# Reading a minibinder's interface with a DUF4325 domain-containing protein

The starting design is a helical minibinder of 66 residues that lays its fourth helix across a patch of helix and strand on the target, a DUF4325 domain-containing protein from a Chloroflexota bacterium. Every structure and binding outcome here is predicted by computation, and none is measured.

Target sequence: MDIALQAEPLYKDGSRSAGAQFAARLMAYLSESPDNRVVIDFSGVRTLGTGFADEAFGRLFLRLGAATFLSQLTFSNATRTVAASIDRAITMRVDSGASPEQFNNKVDS

Starting binder: MSEEQREGVEEAMEEARRRGMSEEEAEEVLDEFFEIVKGDEALANSPNGESWYLKFSLLLLARANA

The predicted pose of the binder on its target:
């Protein structure tokens, strides 16, 4: 499955809720079969909203698990800014969301 | 491998060292990354270093937090 993100209504919405809905669609498809693959094309995408990126990719990474996410989902044509936003969103979730609660999330980690 | 792809991998390796990953662990992840590239034509044929950086960086992150 190929997704041109610039044309996606949920990306055009850009809200956190839209990001969560986008993630739910990916989750449903990617979880159906290990043979299901998605390529997200970022052509024309200059930025991602922080909340959208967090829900669409950060939280998705935790819910799918790294193996499924990394083997079944590929990003193409991302600019440096967009790639950084995705990396940051996922990193923040992994660093703070690895436990059930963000109980001890001070800067000493 | 293109110069941009190489730079992406090198930048991700630098990040792994900064997070305290051993060179041996990072090399194991690099081998895993290249196996993924072999199986992903869109990624293997991408001239964009950002795609390689992002995939490898996330793989390193997954290893460090497994």
């Amino acid at each position: 499955m190929d997704i041109a993100l610039q044309a996606e209504p949920l990306y055009k919405d850009g809200s956190r809720s839209a990001g969560a809905q986008f993630a739910a669609r990916l989750m449903a498809y990617l979880s159906e079969s290990p043979d299901n693959r998605v390529v997200i094309d970022f052509s024309g995408v200059r930025t991602l909203g922080t909340g959208f990126a967090d829900e669409a990719f950060g939280r998705l990474f935790l819910r799918l698990g790294a193996a499924t996410f990394l083997s079944q989902l590929t990003f193409s044509n991302a600019t440096r800014t967009v790639a950084a936003s995705i990396d940051r969103a996922i990193t923040m979730r992994v660093d703070s969301g690895a436990s059930p609660e963000q109980f001890n999330n001070k800067v000493d980690s | 491998m293109s110069e941009e792809q190489r730079e992406g991998v090198e930048e991700a390796m630098e990040e792994a060292r900064r997070r305290g990953m051993s060179e041996e662990e990072a090399e194991e992840v690099l081998d895993e990354f290249f196996e993924i590239v072999k199986g992903d034509e869109a990624l293997a044929n991408s001239p964009n270093g950002e795609s390689w950086y992002l995939k490898f960086s996330l793989l390193l992150l997954a290893r460090a937090n497994a």

On helix 4, the binder's L54, L58, L59 and L61 cover a largely hydrophobic surface that includes the target's L70, F75, I86, I90 and V94. Around them, binder S51 and K55 hydrogen-bond to target backbone, Y53 and S57 to target D87, and the loop residue D40 to target T74. From helix 1, binder R19 forms a salt bridge with target D95.

Each mutant is compared with the working design, meaning the best one so far. Substitutions are always in the binder.

## Helix 1 and the target's acidic residues

R19K with A62G is predicted to bind more weakly. In the working design, R19 pairs with target D95, while A62 on helix 4 only grazes target F61, A66 and L70. The mutant cannot be placed reliably on the target. Lysine keeps the charge but lacks arginine's forked hydrogen-bonding tip, and glycine tends to loosen a helix, so either could be responsible.

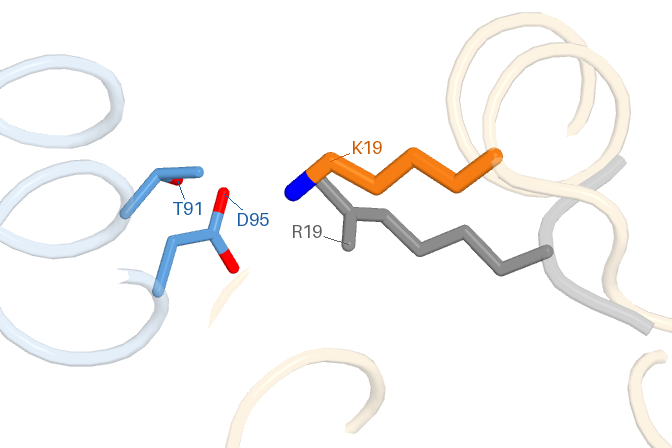
R19K near target T91 and D95, with the old side chain in gray, the new one in orange and target residues in blue. Only one of the repeated predictions is pictured each time, with dashes for its possible hydrogen bonds; the discussion ignores those that don't recur across predictions.

With E15K, predicted binding is stronger. The glutamate on helix 1 has no lasting contact with the target, whereas the lysine makes a salt bridge with target D87 and a hydrogen bond to T91. The likely benefit is that a negative charge near an acidic part of the target becomes a complementary positive one. K15 joins the working design.

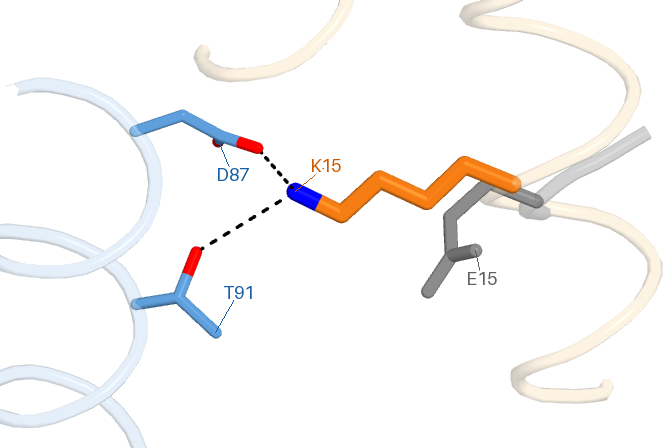
E15K with target D87 and T91.

## Helix 4 and the residues leading into it

The pair A42E and L61E is predicted to be severely damaging. A42 on helix 3 rests against target V39, and L61 against target I90, T91 and V94. No dependable complex emerges for the mutant. Both substitutions bring a carboxylate to a nonpolar contact, where it would probably shed water without gaining a partner.

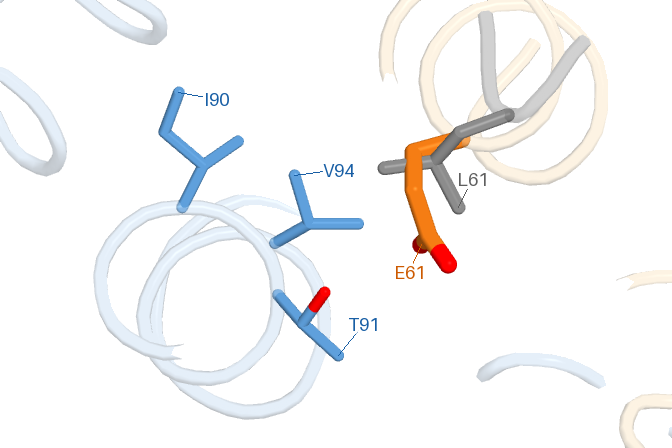
L61E with target I90, T91 and V94.

N48L plus E50M makes predicted binding much weaker. N48, in the loop before helix 4, hydrogen-bonds to the backbone of target A78, and E50 lies against target R80 and forms a salt bridge with it. The mutant's position is uncertain, but leucine and methionine cannot reproduce those polar interactions, which may explain the loss.

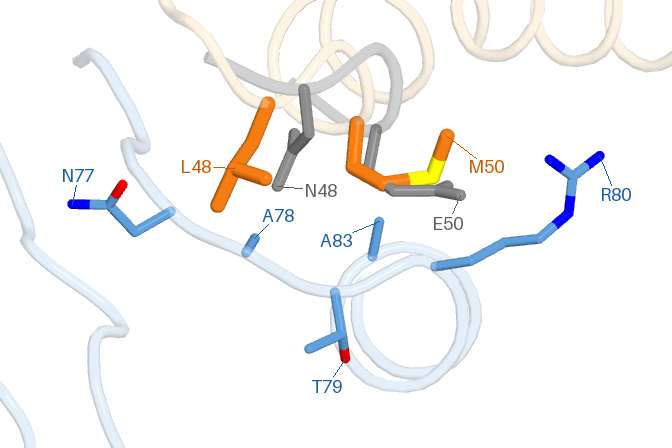
E50M and N48L with target N77, A78, T79, R80 and A83.

The triple mutant R19G, K55E and A62S is predicted to bind far more weakly, and it has no trustworthy bound structure. Glycine cannot keep R19's salt bridge to target D95. K55 hydrogen-bonds to the backbone of target L70 and L73, presumably at the carbonyl oxygens, which a glutamate would repel. Serine adds polarity at the marginal A62 contact. The three effects cannot be separated.

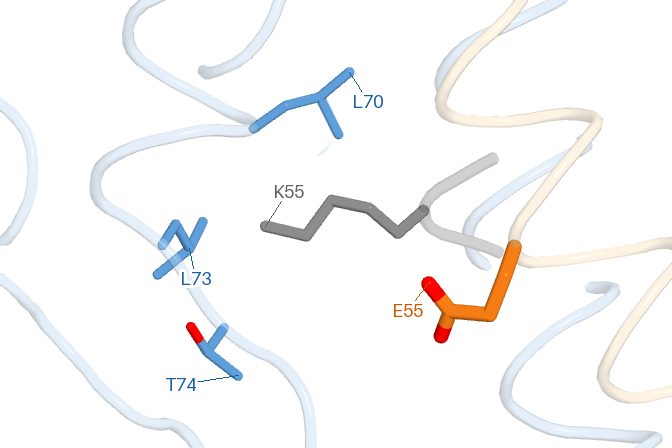
K55E with target L70, L73 and T74.

For D40I with Y53W, predicted binding is much weaker. D40 hydrogen-bonds to target T74 and Y53 to target D87, and the mutant does not settle into a clear placement. Isoleucine has no polar group to offer T74, while tryptophan is bulkier than tyrosine and carries its hydrogen-bond donor in a different place. Either could upset the fit.

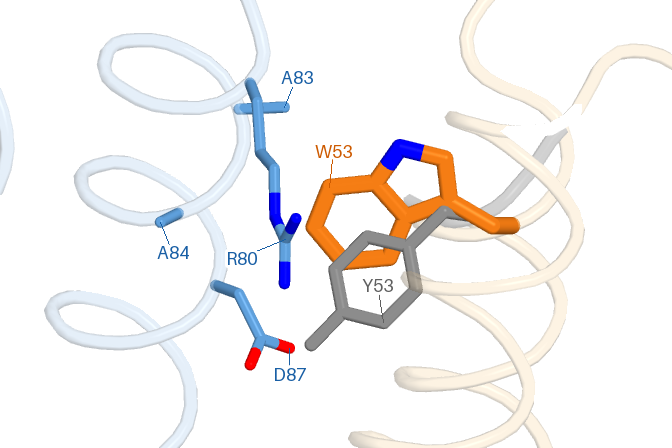
Y53W with target R80, A83, A84 and D87.

## Along the target's strand and L70

The combination D40Q, S51D and L60I is predicted to be advantageous. The longer Q40 keeps the hydrogen bond to target T74 and also reaches the backbone of L70 and S71. Where S51 bonds to the backbone of target F75, D51 sits against S76 and bonds to the backbone of N77 and A78, plausibly accepting from the loop's NH groups.

Position 60 makes no consistent contact as either leucine or isoleucine, and binder G39 loses its backbone hydrogen bond to target R37. The new polar contacts may outweigh that loss, though no single substitution can take the credit. All three are carried forward.

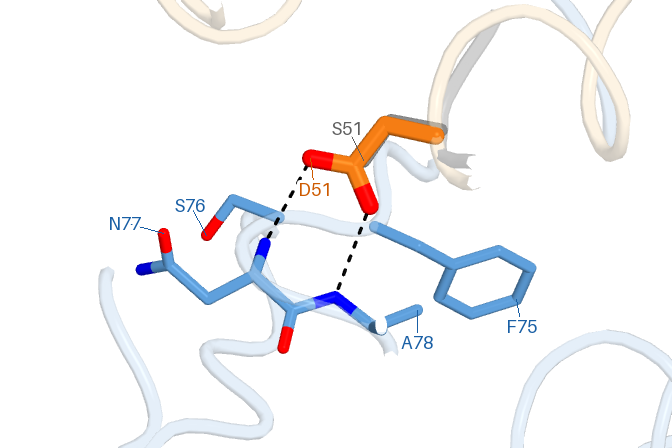
S51D with target F75, S76, N77 and A78.

I36M together with S57A is predicted to bind more tightly. On helix 2, I36 only brushes target L70, but the longer, flexible methionine packs against it. A57 gives up the serine's hydrogen bond to target D87 and hardly reaches that residue, and binder Q40 loses its bond to target S71.

Better cover of L70 and alanine's preference for helices could both help, and binder K15 and Y53 remain as partners for D87. Both substitutions enter the working design.

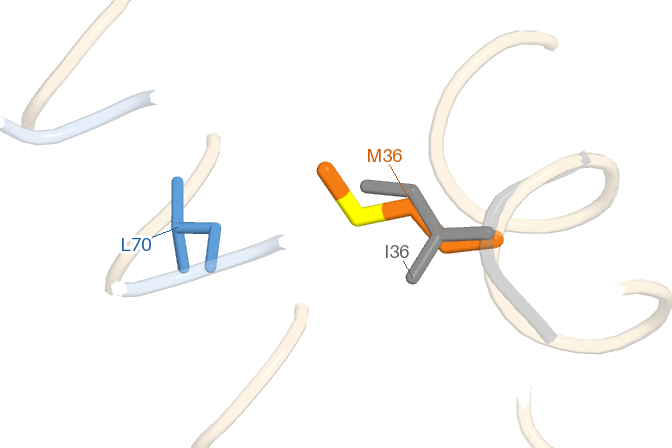
I36M with target L70.

## The target-facing side of helix 4

Combining L58R and L61A gives far weaker predicted binding. Both leucines lie against target I90, with L61 also covering T91 and V94, and the mutant yields no reliable binding mode. Arginine would bring a charge into this hydrophobic patch, while alanine would leave part of it uncovered.

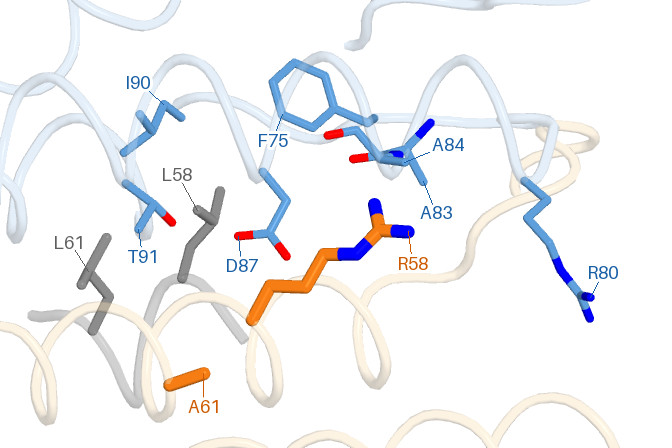
L58R and L61A, laid onto the earlier design's pose, with target residues including F75, D87, I90 and T91.

E50D with Y53N is predicted to be very damaging. D50 still lies against target T79 and R80, but a hydrogen bond to R80's backbone replaces the salt bridge. N53 makes no persistent contact, so the tyrosine's bond to target D87 is gone. Elsewhere, binder Q40 loses its bond to target T74, and L58 gains contact with target L70. The shorter side chains seem unable to reach their former partners in the same way.

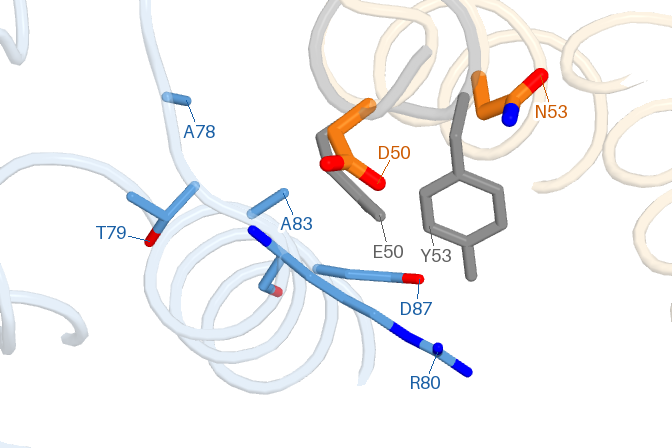
E50D and Y53N with target A78, T79, R80, A83 and D87.

K55L alone is predicted to bind much more weakly. The lysine's hydrogen bonds to the backbone of target L70 and L73 disappear, and the leucine scarcely meets L70. Binder A42 also comes away from target V39, although L58 picks up contact with target L70.

Because this is a single substitution, it ties the loss to position 55. The target's backbone here appears to need a long, positively charged donor, even with hydrophobic side chains nearby. That reading also fits the earlier mutant containing K55E.

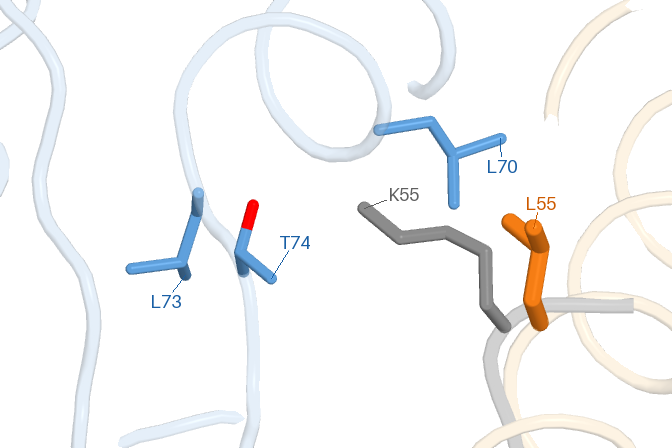
K55L with target L70, L73 and T74.

Predicted binding is much weaker for E50D with L58F. This time D50 keeps a salt bridge to target R80 and touches A83 in place of T79. F58 extends the leucine's contact with target I90 to F61, F69, L70, I86 and D87.

The contacts do not explain the result. The ring might crowd the interface, but E50D is also present in the weaker mutant with Y53N, so phenylalanine cannot be singled out. More contact does not guarantee tighter predicted binding.

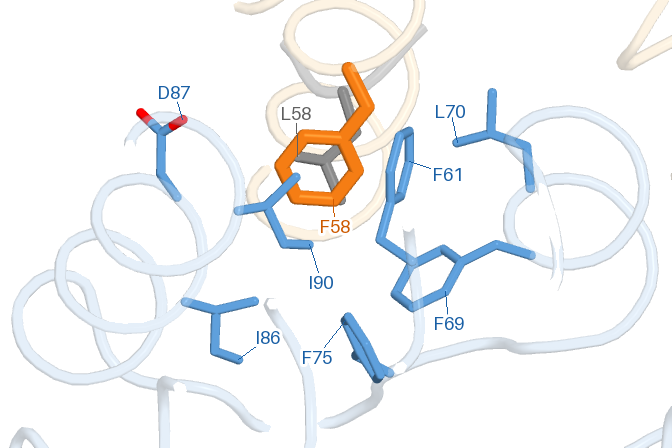
L58F with target F61, F69, L70, F75, I86, D87 and I90.

## The loops and the rim of the interface

N48D and D51N, which exchange an amide and a carboxylate, are predicted to be highly damaging together. D48 loses the asparagine's hydrogen bond to the backbone of target A78. N51 lies against target F75 and S76 and still bonds to A78, but no longer to N77.

Further away, binder Q40 and Y53 lose their bonds to target T74 and D87. Binder K55 gains a bond to target T74, and both K55 and L58 gain packing against target L70. Since the net charge is unchanged, the placement of donors and acceptors probably matters here.

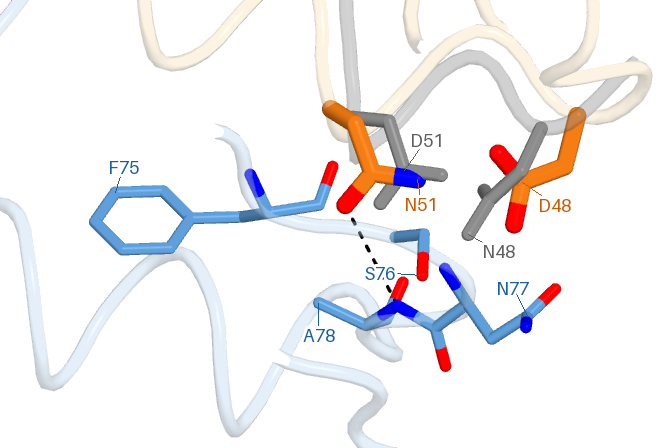
D51N and N48D with target F75, S76, N77 and A78.

The Q40T and N48Y mutant is predicted to bind far more weakly, with no well-defined position on the target. Q40 bonds to target T74 and the backbone of L70, a span that threonine may be too short to cover. Tyrosine puts a large ring where N48's small amide meets the backbone of target A78.

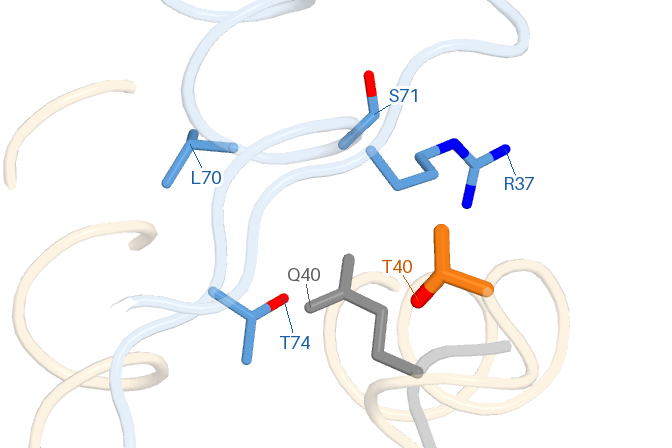
Q40T, laid onto the earlier design's pose, with target R37, L70, S71 and T74.

D51H paired with N65Y leaves predicted binding much weaker. D51 fits against target S76 and the backbone of N77 and A78, while N65, at the far end of helix 4, rests on target V94. How the mutant sits is unresolved. Histidine removes the negative charge at the target's loop, and both substitutions add rings that may be hard to accommodate.

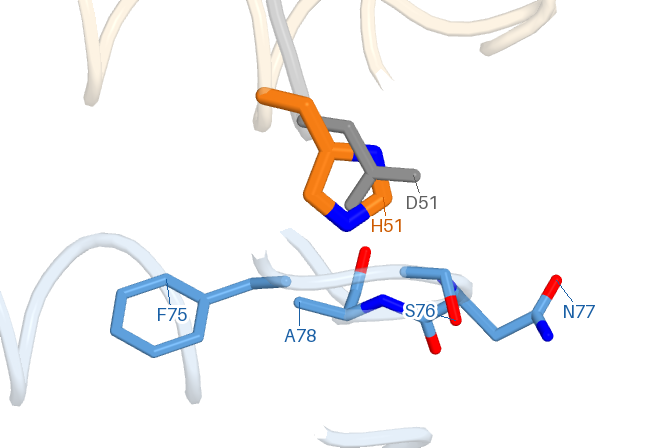
D51H with target F75, S76, N77 and A78.

Y53F with L58Q is predicted to be severely damaging, and it gives no convincing complex. Phenylalanine lacks the hydroxyl that Y53 offers target D87, and glutamine brings a polar amide to L58's contact with target I90. Both are plausible causes, and neither is tested alone.

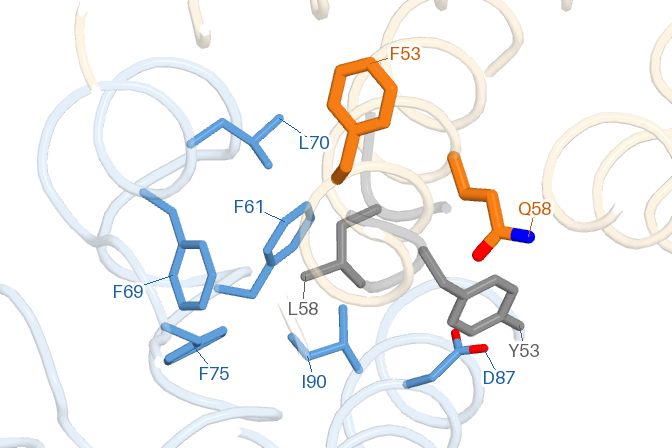
L58Q and Y53F, laid onto the earlier design's pose, with target F61, F69, L70, F75, D87 and I90.

## What this target wants from a binder

The best design carries E15K, I36M, D40Q, S51D, S57A and L60I. It is predicted to bind much more tightly than the starting design, and its interface is modelled with confidence.

Final binder: MSEEQREGVEEAMEKARRRGMSEEEAEEVLDEFFEMVKGQEALANSPNGEDWYLKFALLILARANA

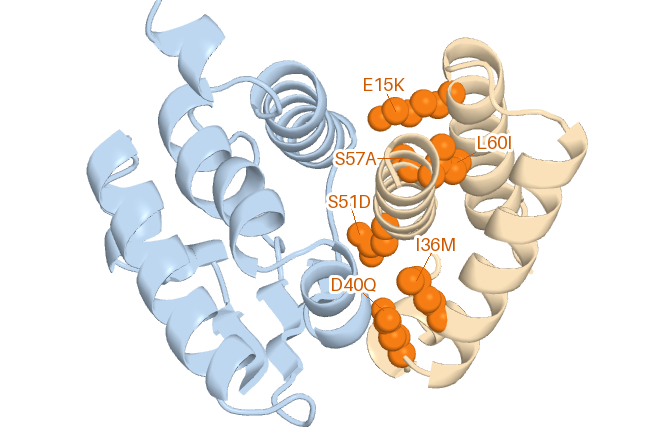
The final complex, with the target in pale blue, the binder in pale orange and the side chains that differ from the start as orange spheres.

The predictions favor an aliphatic center. Binder L54, L58 and L61 cover the surface running from target F75 and I86 to I90 and V94, while M36 and L59 meet target L70. At the margins, binder A42 rests on target V39 and N65 on target V94.

Around that center, they favor matched charges and hydrogen bonds. Binder K15 and R19 supply positive charge for target D87 and D95, E50 supplies negative charge for target R80, and Y53 offers D87 a hydroxyl. Target backbone is met by the amides of Q40 and N48, the carboxylate of D51 and the amine of K55. The lysines at 15 and 55 have the clearest support, since each is tested by a single substitution.

The other cautions are less certain because they come from combined substitutions. The predictions argue against charged, polar or undersized residues in the leucine patch, extra aromatic bulk, shortening E50 or Y53, and replacing the side chains that bond to target backbone with hydrophobic ones.